Student: The target is a PepSY domain-containing protein from Gammaproteobacteria, possibly just one domain of it. Its sequence is: MTLEQAVNQVQQETGGKVLSASTVRRGRNAFEHRIKVLTPSGHVRVVTVNTEAGKAPASPESTKNPAGDGEGNKEKH

The starting design is an 80-residue minibinder: SPYKLRAQIDSERYEPIAEIDRISDAARAAARYIRRNYGREAANYQRGRPVLERVGGRYFLVVYRKGDHNDFFLFQIVRQ

In silico complex, binder last:
């Protein structure tokens, strides 16, 4: 599944608007699409879509989130 | 002012940061918030080119980091 296909699927399934998407290597034979979607409720979810090895979805993510929990949006670095 | 601009403070919560007269004023208010709270890091974001999205009948403003669209500020515009 390509990144574009994953984005389209996430938008259809959530009814939201994808704000960002990227692909990262997760292991020897695994790639992961990380998709940040703004849902109709106003929440931002991170949806992960694996391309191969390990079809189980990754745990609830916590990558760089501009709105990060416990830290205001991008609190000073 | 007929609108309130709210900044996302985590994945589920927003805080009010400004009152604005028009939706078109949101970009300036967001840029001011980023500069006020992030100092020189604010220069890393495209504050003059925010993206307005409508999701679920609500308006959101997105300000992306230059060169890294996985990093952004999110704002909600609410009629009051």
């Amino acid at each position: 599944m390509t990144l574009e296909q994953a984005v389209n699927q996430v938008q259809q399934e959530t009814g939201g608007k994808v704000l960002s998407a990227s692909t990262v290597r997760r292991g020897r034979n695994a790639f992961e699409h990380r998709i940040k979607v703004l849902t109709p409720s106003g929440h931002v979810r991170v949806v992960t879509v694996n391309t191969e090895a390990g079809k189980a979805p990754a745990s609830p993510e916590s990558t760089k989130n501009p709105a990060g929990d416990g830290e205001g949006n991008k609190e000073k670095h | 002012s007929p609108y309130k601009l709210r900044a996302q403070i985590d994945s589920e919560r927003y805080e009010p940061i400004a009152e604005i007269d028009r939706i078109s004023d949101a970009a300036r208010a967001a840029a001011r918030y980023i500069r006020r709270n992030y100092g020189r890091e604010a220069a890393n974001y495209q504050r003059g080119r925010p993206v307005l999205e409508r999701v679920g009948g609500r308006y959101f403003l997105v300000v992306y980091r230059k060169g890294d669209h996985n990093d952004f500020f999110l704002f909600q515009i609410v009629r009051q």

Where on the target does it sit?

Tutor: Mainly against the target's strands, around Lys17, Leu19, Ser20, Lys36, Leu38 and the stretch from Gly42 to Val44, with the loop residue Pro40 alongside. All the structures and binding outcomes we discuss are computed, not measured.

Student: What does the binder swap Phe60Tyr do?

Tutor: Computed binding goes up sharply, and this variant becomes the running best. Position 60 is in the binder's fourth strand, where either ring rests against the target's Leu38 and Gly42. Tyrosine keeps the aromatic surface and adds a hydroxyl, but no new hydrogen bond to the target appears. Elsewhere, binder Val55 loses contact with target Pro40, and binder Arg58 loses its hydrogen bond to the backbone of target Ser41. The contacts don't explain the gain.

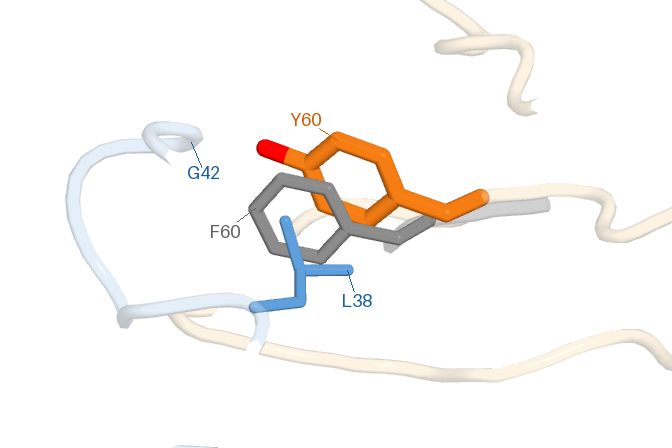
Phe60Tyr beside target Leu38 and Gly42, with the old side chain gray, the new one orange and the target's residues blue. These views use one predicted model apiece and draw its polar contacts as dashes; the text goes by what most predictions agree on, which may be fewer bonds.

Student: With that tyrosine carried forward, what about Tyr60Asn?

Tutor: That is predicted to be strongly deleterious, so tyrosine stays. The variant has no reliable placement on the target, leaving no new contacts to inspect. Asparagine is short and polar, and probably cannot cover the target's Leu38 and Gly42 as either aromatic ring does.

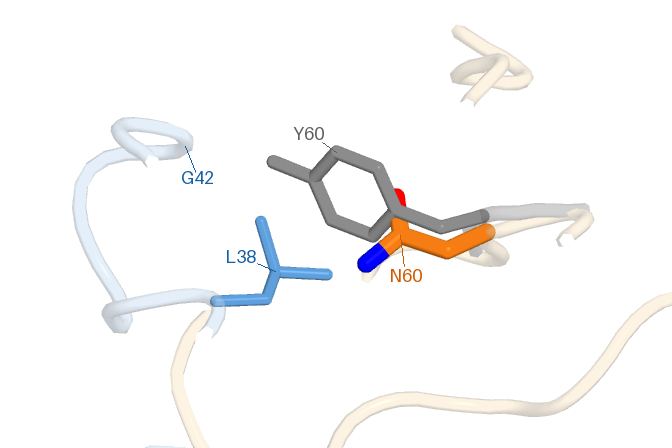
Tyr60Asn overlaid on the earlier design's pose, with target Leu38 and Gly42.

Student: How do Asp10Asn, Tyr64Glu and Asp71Asn fare together?

Tutor: Computed binding goes down a long way, and no convincing complex emerges. In the running best, Asp10 in the first strand only grazes target Gly72. Tyr64 in the fourth strand lies against target Leu19 and hydrogen-bonds to its backbone, while Asp71 in the fifth forms salt bridges with target Lys64 and Lys74. Both packing and charge pairing could suffer, and this variant alone cannot separate them.

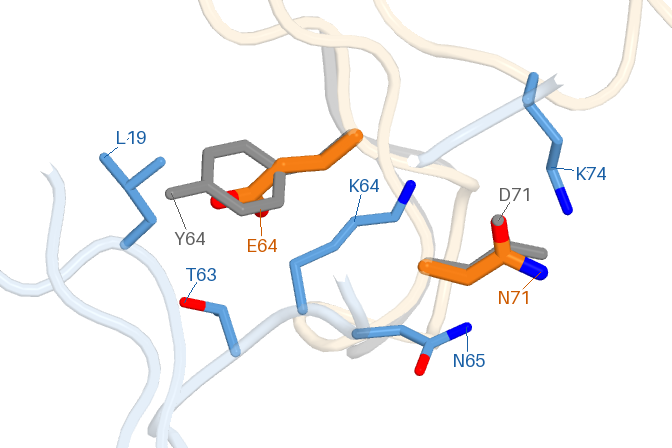
Tyr64Glu and Asp71Asn overlaid on the earlier pose, with target Leu19, Lys64 and Lys74.

Student: What happens with Gly56Lys?

Tutor: It is predicted to be highly deleterious. Gly56 sits in a binder loop, just brushing target Pro40, and with lysine there the binder's position becomes uncertain. Glycine fits tight spaces and adopts backbone angles that other residues find costly, so the loop may need its small size or its flexibility.

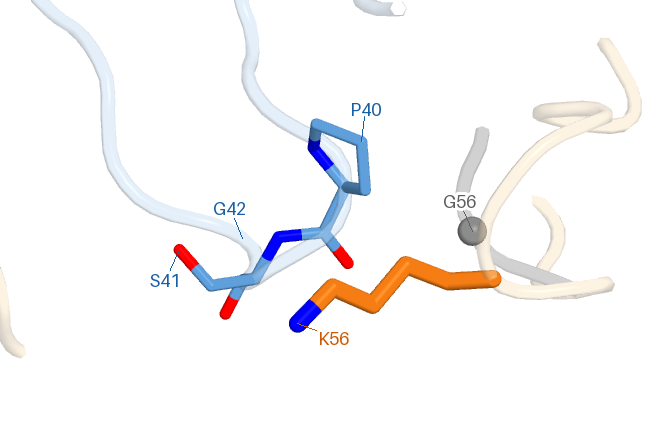
Gly56Lys overlaid on the earlier pose, near target Pro40, Ser41 and Gly42.

Student: And Ser11Met?

Tutor: The swap is predicted to be neutral, and the running best keeps serine. This binder loop residue makes a backbone-to-backbone hydrogen bond with target Val44. Methionine preserves it and adds contact with target Arg45 and Pro66, to no evident benefit. The backbone may matter more here than the side chain.

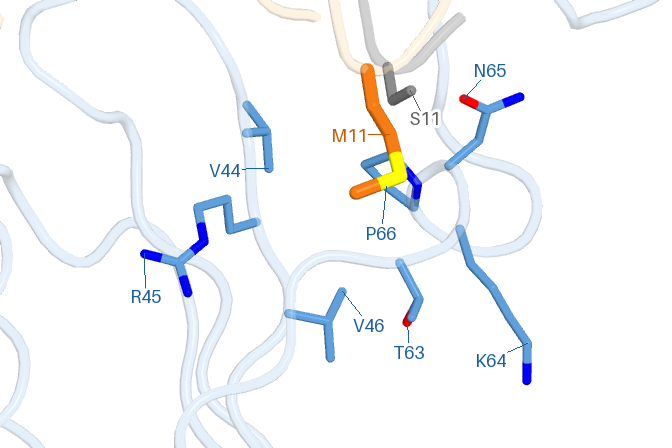
Ser11Met with target Val44, Arg45 and Pro66.

Student: What does Tyr64Glu do on its own?

Tutor: Computed binding goes down steeply, with no dependable pose. Glutamate replaces the ring that covers target Leu19 with a negative charge, and its carboxylate cannot donate a hydrogen bond to that residue's backbone. Either change could be responsible. This swap is enough for a large loss without the two aspartate swaps, though that doesn't show they are harmless.

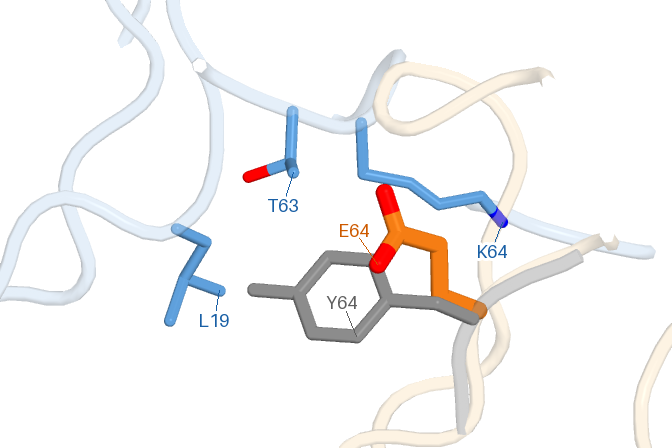
Tyr64Glu overlaid on the earlier pose, with target Leu19, Thr63 and Lys64.

Student: Suppose a variant combines Glu53Asp, Tyr60Arg and Phe72Ile.

Tutor: The combination is predicted to be strongly deleterious, and its docking is unresolved. In the running best, Glu53 in the third strand touches target Lys17, and Tyr60 covers target Leu38 and Gly42. Phe72 in the fifth strand meets target Leu19 and Asn73, with a backbone hydrogen bond to the latter. Removing two rings and putting a charge beside a leucine plausibly spoils the nonpolar packing, but no single swap can be blamed.

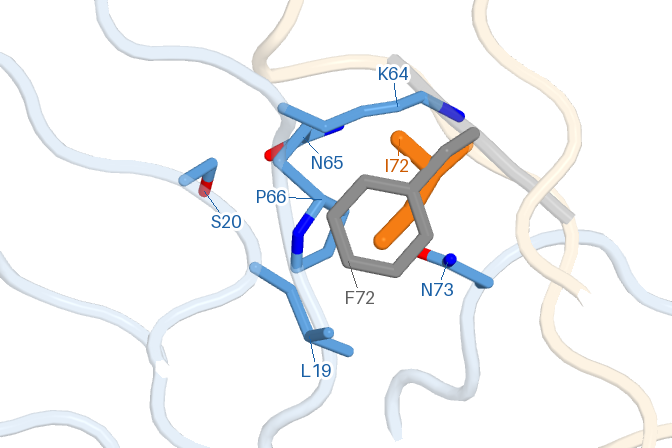
Phe72Ile overlaid on the earlier pose, with target Leu19, Ser20 and Asn73.

Student: What about Glu12Thr, Tyr38Lys and Glu53Ile?

Tutor: Together they are predicted to be beneficial, and all three join Tyr60 in the running best. Thr12, in a binder loop, keeps the contact with target His43. Lys38, in the first helix, gives up tyrosine's hydrogen bond to the backbone of target Glu75 and finds no lasting partner. Ile53 lies against target Lys17, as glutamate does, and may suit the hydrocarbon part of that lysine. However, the pose shifts and binder Leu74 loses contact with target Leu19, so the cause is unclear and the credit belongs to the set.

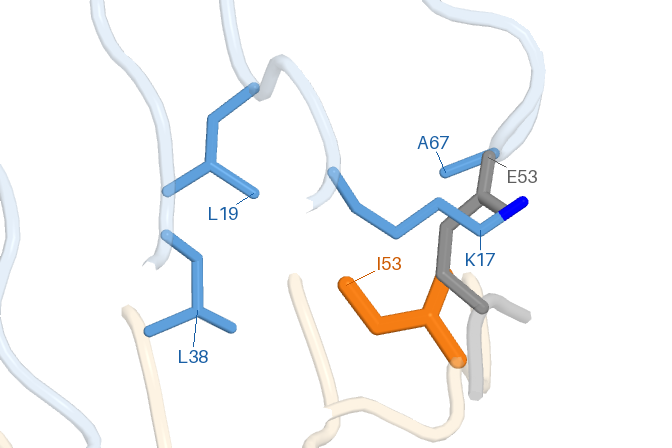
Glu53Ile with target Lys17, Leu19, Leu38 and Ala67.

Student: On that background, what does Asp71Asn do alone?

Tutor: Computed binding is essentially unchanged, so aspartate stays. The pose shifts, but neither residue holds a stable contact with the target. The earlier salt bridges are already absent from this running best, which may be why the charge is dispensable here.

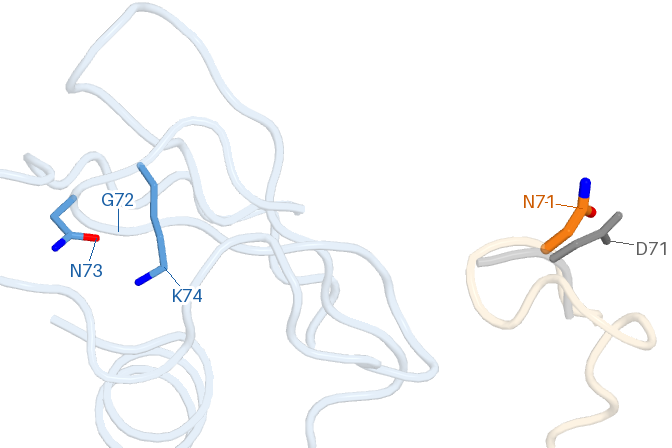
Asp71Asn with target Gly72, Asn73 and Lys74.

Student: How does a variant with Gly56Leu, Phe73Ser and Leu74Glu compare?

Tutor: Computed binding goes down heavily, and the binder cannot be placed with confidence. It loses the loop glycine near target Pro40 and two nonpolar residues in its fifth strand: Phe73, which has no consistent target contact, and Leu74, which rests on target Leu38. A strained loop or a charge against that leucine could each hurt, but their effects are entangled.

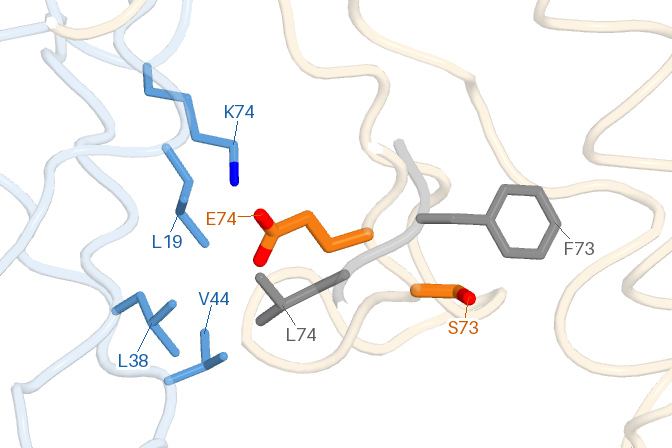
Leu74Glu and Phe73Ser with target Leu19, Leu38, Val44 and Lys74.

Student: And Leu74Trp?

Tutor: That swap is predicted to be severely deleterious. Leucine touches target Leu38, whereas tryptophan reaches target Leu19, Leu38 and Val44, with the binder in a different pose. The bulky ring may not fit the original arrangement and so force a poorer one. Touching more of the target need not improve predicted binding.

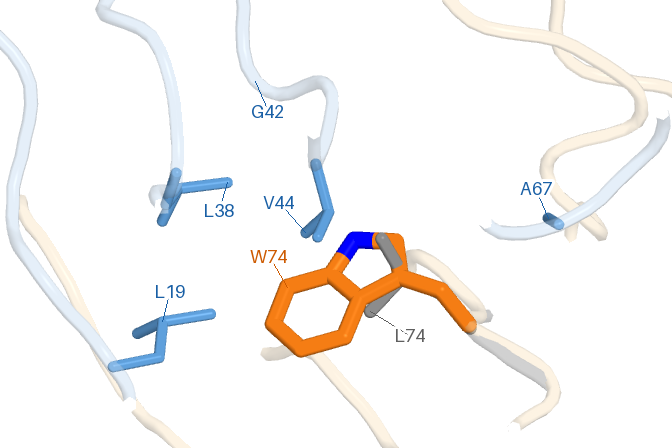
Leu74Trp with target Leu19, Leu38 and Val44, the old binder overlaid on the new pose.

Student: What comes of Phe72Met?

Tutor: The prediction is neutral, and phenylalanine is retained. In this running best its ring lies against target Leu19 and Lys36, and methionine keeps both contacts despite a shift in pose. A flexible, nonpolar side chain apparently can stand in for the ring.

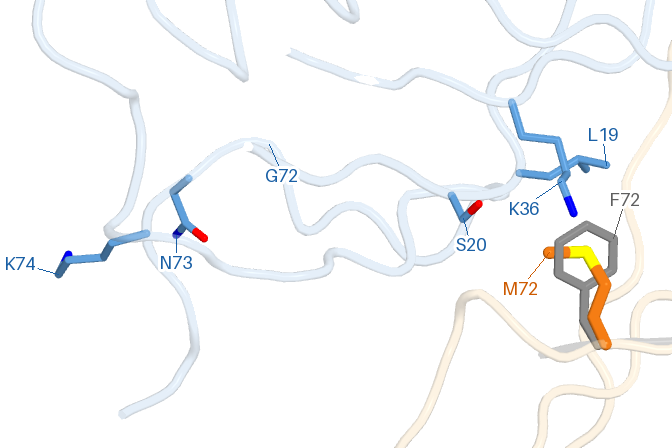
Phe72Met with target Leu19, Ser20 and Lys36.

Student: What about Gly56Glu, Arg65Ala and Phe72Tyr together?

Tutor: Computed binding goes down greatly, leaving no trustworthy pose. Binder Arg65, in a loop, has no steady partner on the target to lose. Tyrosine adds a hydroxyl to the ring that meets target Leu19 and Lys36, and glutamate replaces the glycine by target Pro40. Gly56Lys makes the glycine swap a reasonable suspect, but the other two aren't cleared.

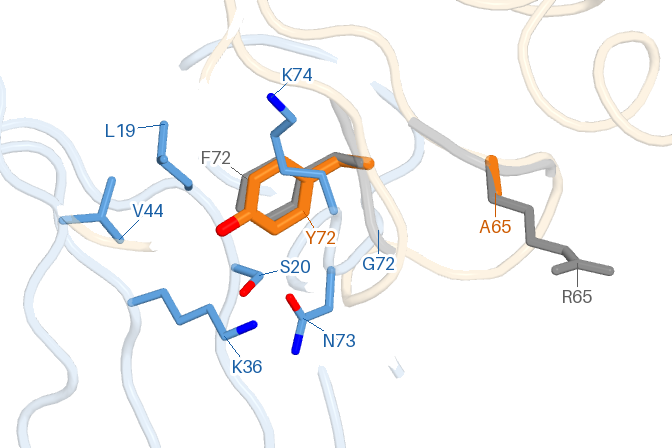
Phe72Tyr and Arg65Ala overlaid on the earlier pose, with target Leu19, Ser20, Lys36 and Val44.

Student: And Gln8Val, Arg54Ser and Phe72Gln?

Tutor: This set is predicted to be very deleterious, with no clear binding arrangement. Beforehand, binder Gln8 in the first strand only skims target Val44, and Arg54 in the third makes no persistent target contact. Polar glutamine at position 72 may cover target Leu19 and Lys36 less well than phenylalanine or methionine, although the other swaps could disturb the binder's own strands.

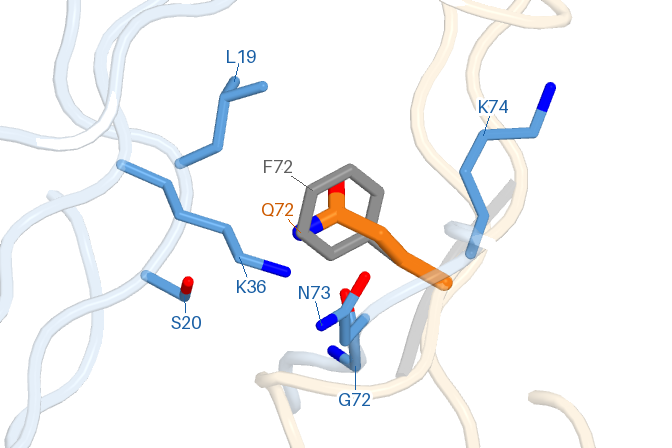
Phe72Gln overlaid on the earlier pose, with target Leu19, Ser20 and Lys36.

Student: What does Asp68Glu change?

Tutor: Computed binding stays about level, and the swap isn't kept. The pose shifts, but neither side chain engages the target consistently from this binder loop. Lengthening it while keeping its charge seems to matter little.

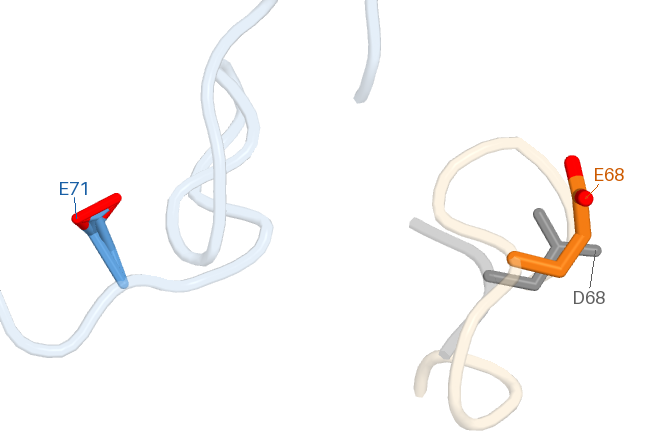
Asp68Glu with target Glu71.

Student: How about Tyr14Ile?

Tutor: Computed binding goes down by a wide margin. Tyr14, in the binder's second strand, sits against target Gly42 and hydrogen-bonds to its backbone. Isoleucine does neither. The pose shifts, binder Ser11 loses its backbone bond to target Val44, and binder Thr12 leaves target His43. The tyrosine therefore appears to anchor this whole edge of the interface.

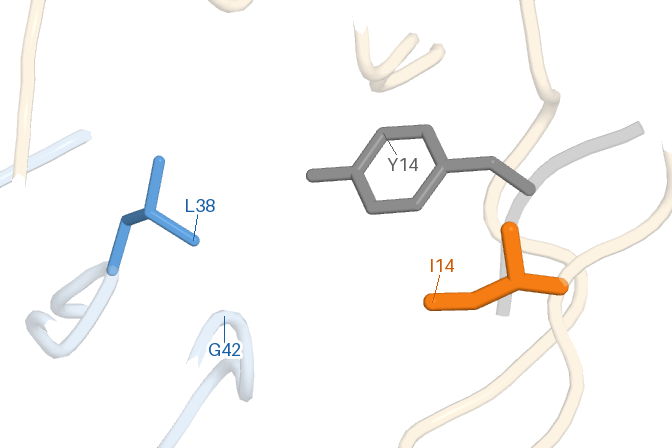
Tyr14Ile with target Leu38 and Gly42.

Student: Which design ranks highest overall?

Tutor: The one carrying Glu12Thr, Tyr38Lys, Glu53Ile and Phe60Tyr. Its predicted binding is far better than the starting design's, and its interface is modelled with confidence. Its sequence is: SPYKLRAQIDSTRYEPIAEIDRISDAARAAARYIRRNKGREAANYQRGRPVLIRVGGRYYLVVYRKGDHNDFFLFQIVRQ

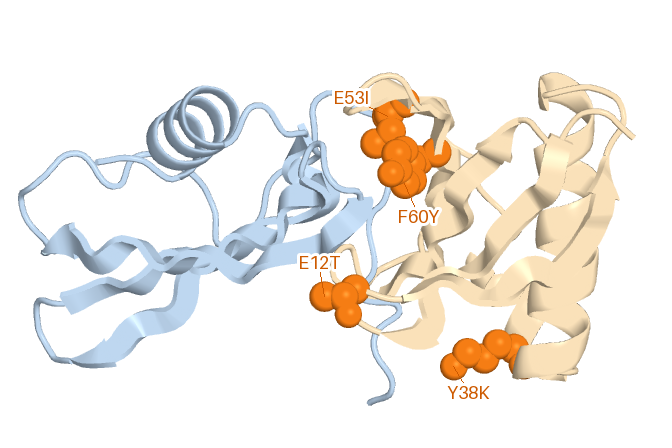
The final complex, with the target pale blue, the binder pale orange and side chains that differ from the start as orange spheres.

Student: So what does this target want from a binder?

Tutor: The predictions favor nonpolar cover for the target's Leu19 and Leu38, bordered by hydrogen bonds to its backbone. Over target Leu38, that means tyrosine at binder position 60 and leucine at 74. Over target Leu19, it means tyrosine at 64 and phenylalanine or methionine at 72. Binder Tyr14 holds target Gly42, while position 11, as serine or methionine, bonds through its backbone to target Val44. Binder Ile53 against target Lys17 is favored as part of a set with Thr12 and Lys38.

They also favor keeping the binder's Gly56, since every variant replacing it fares much worse. The swaps to avoid include asparagine at 60, glutamate at 64, isoleucine at 14 and tryptophan at 74, whereas conservative changes at 68 and 71 are predicted to make little difference.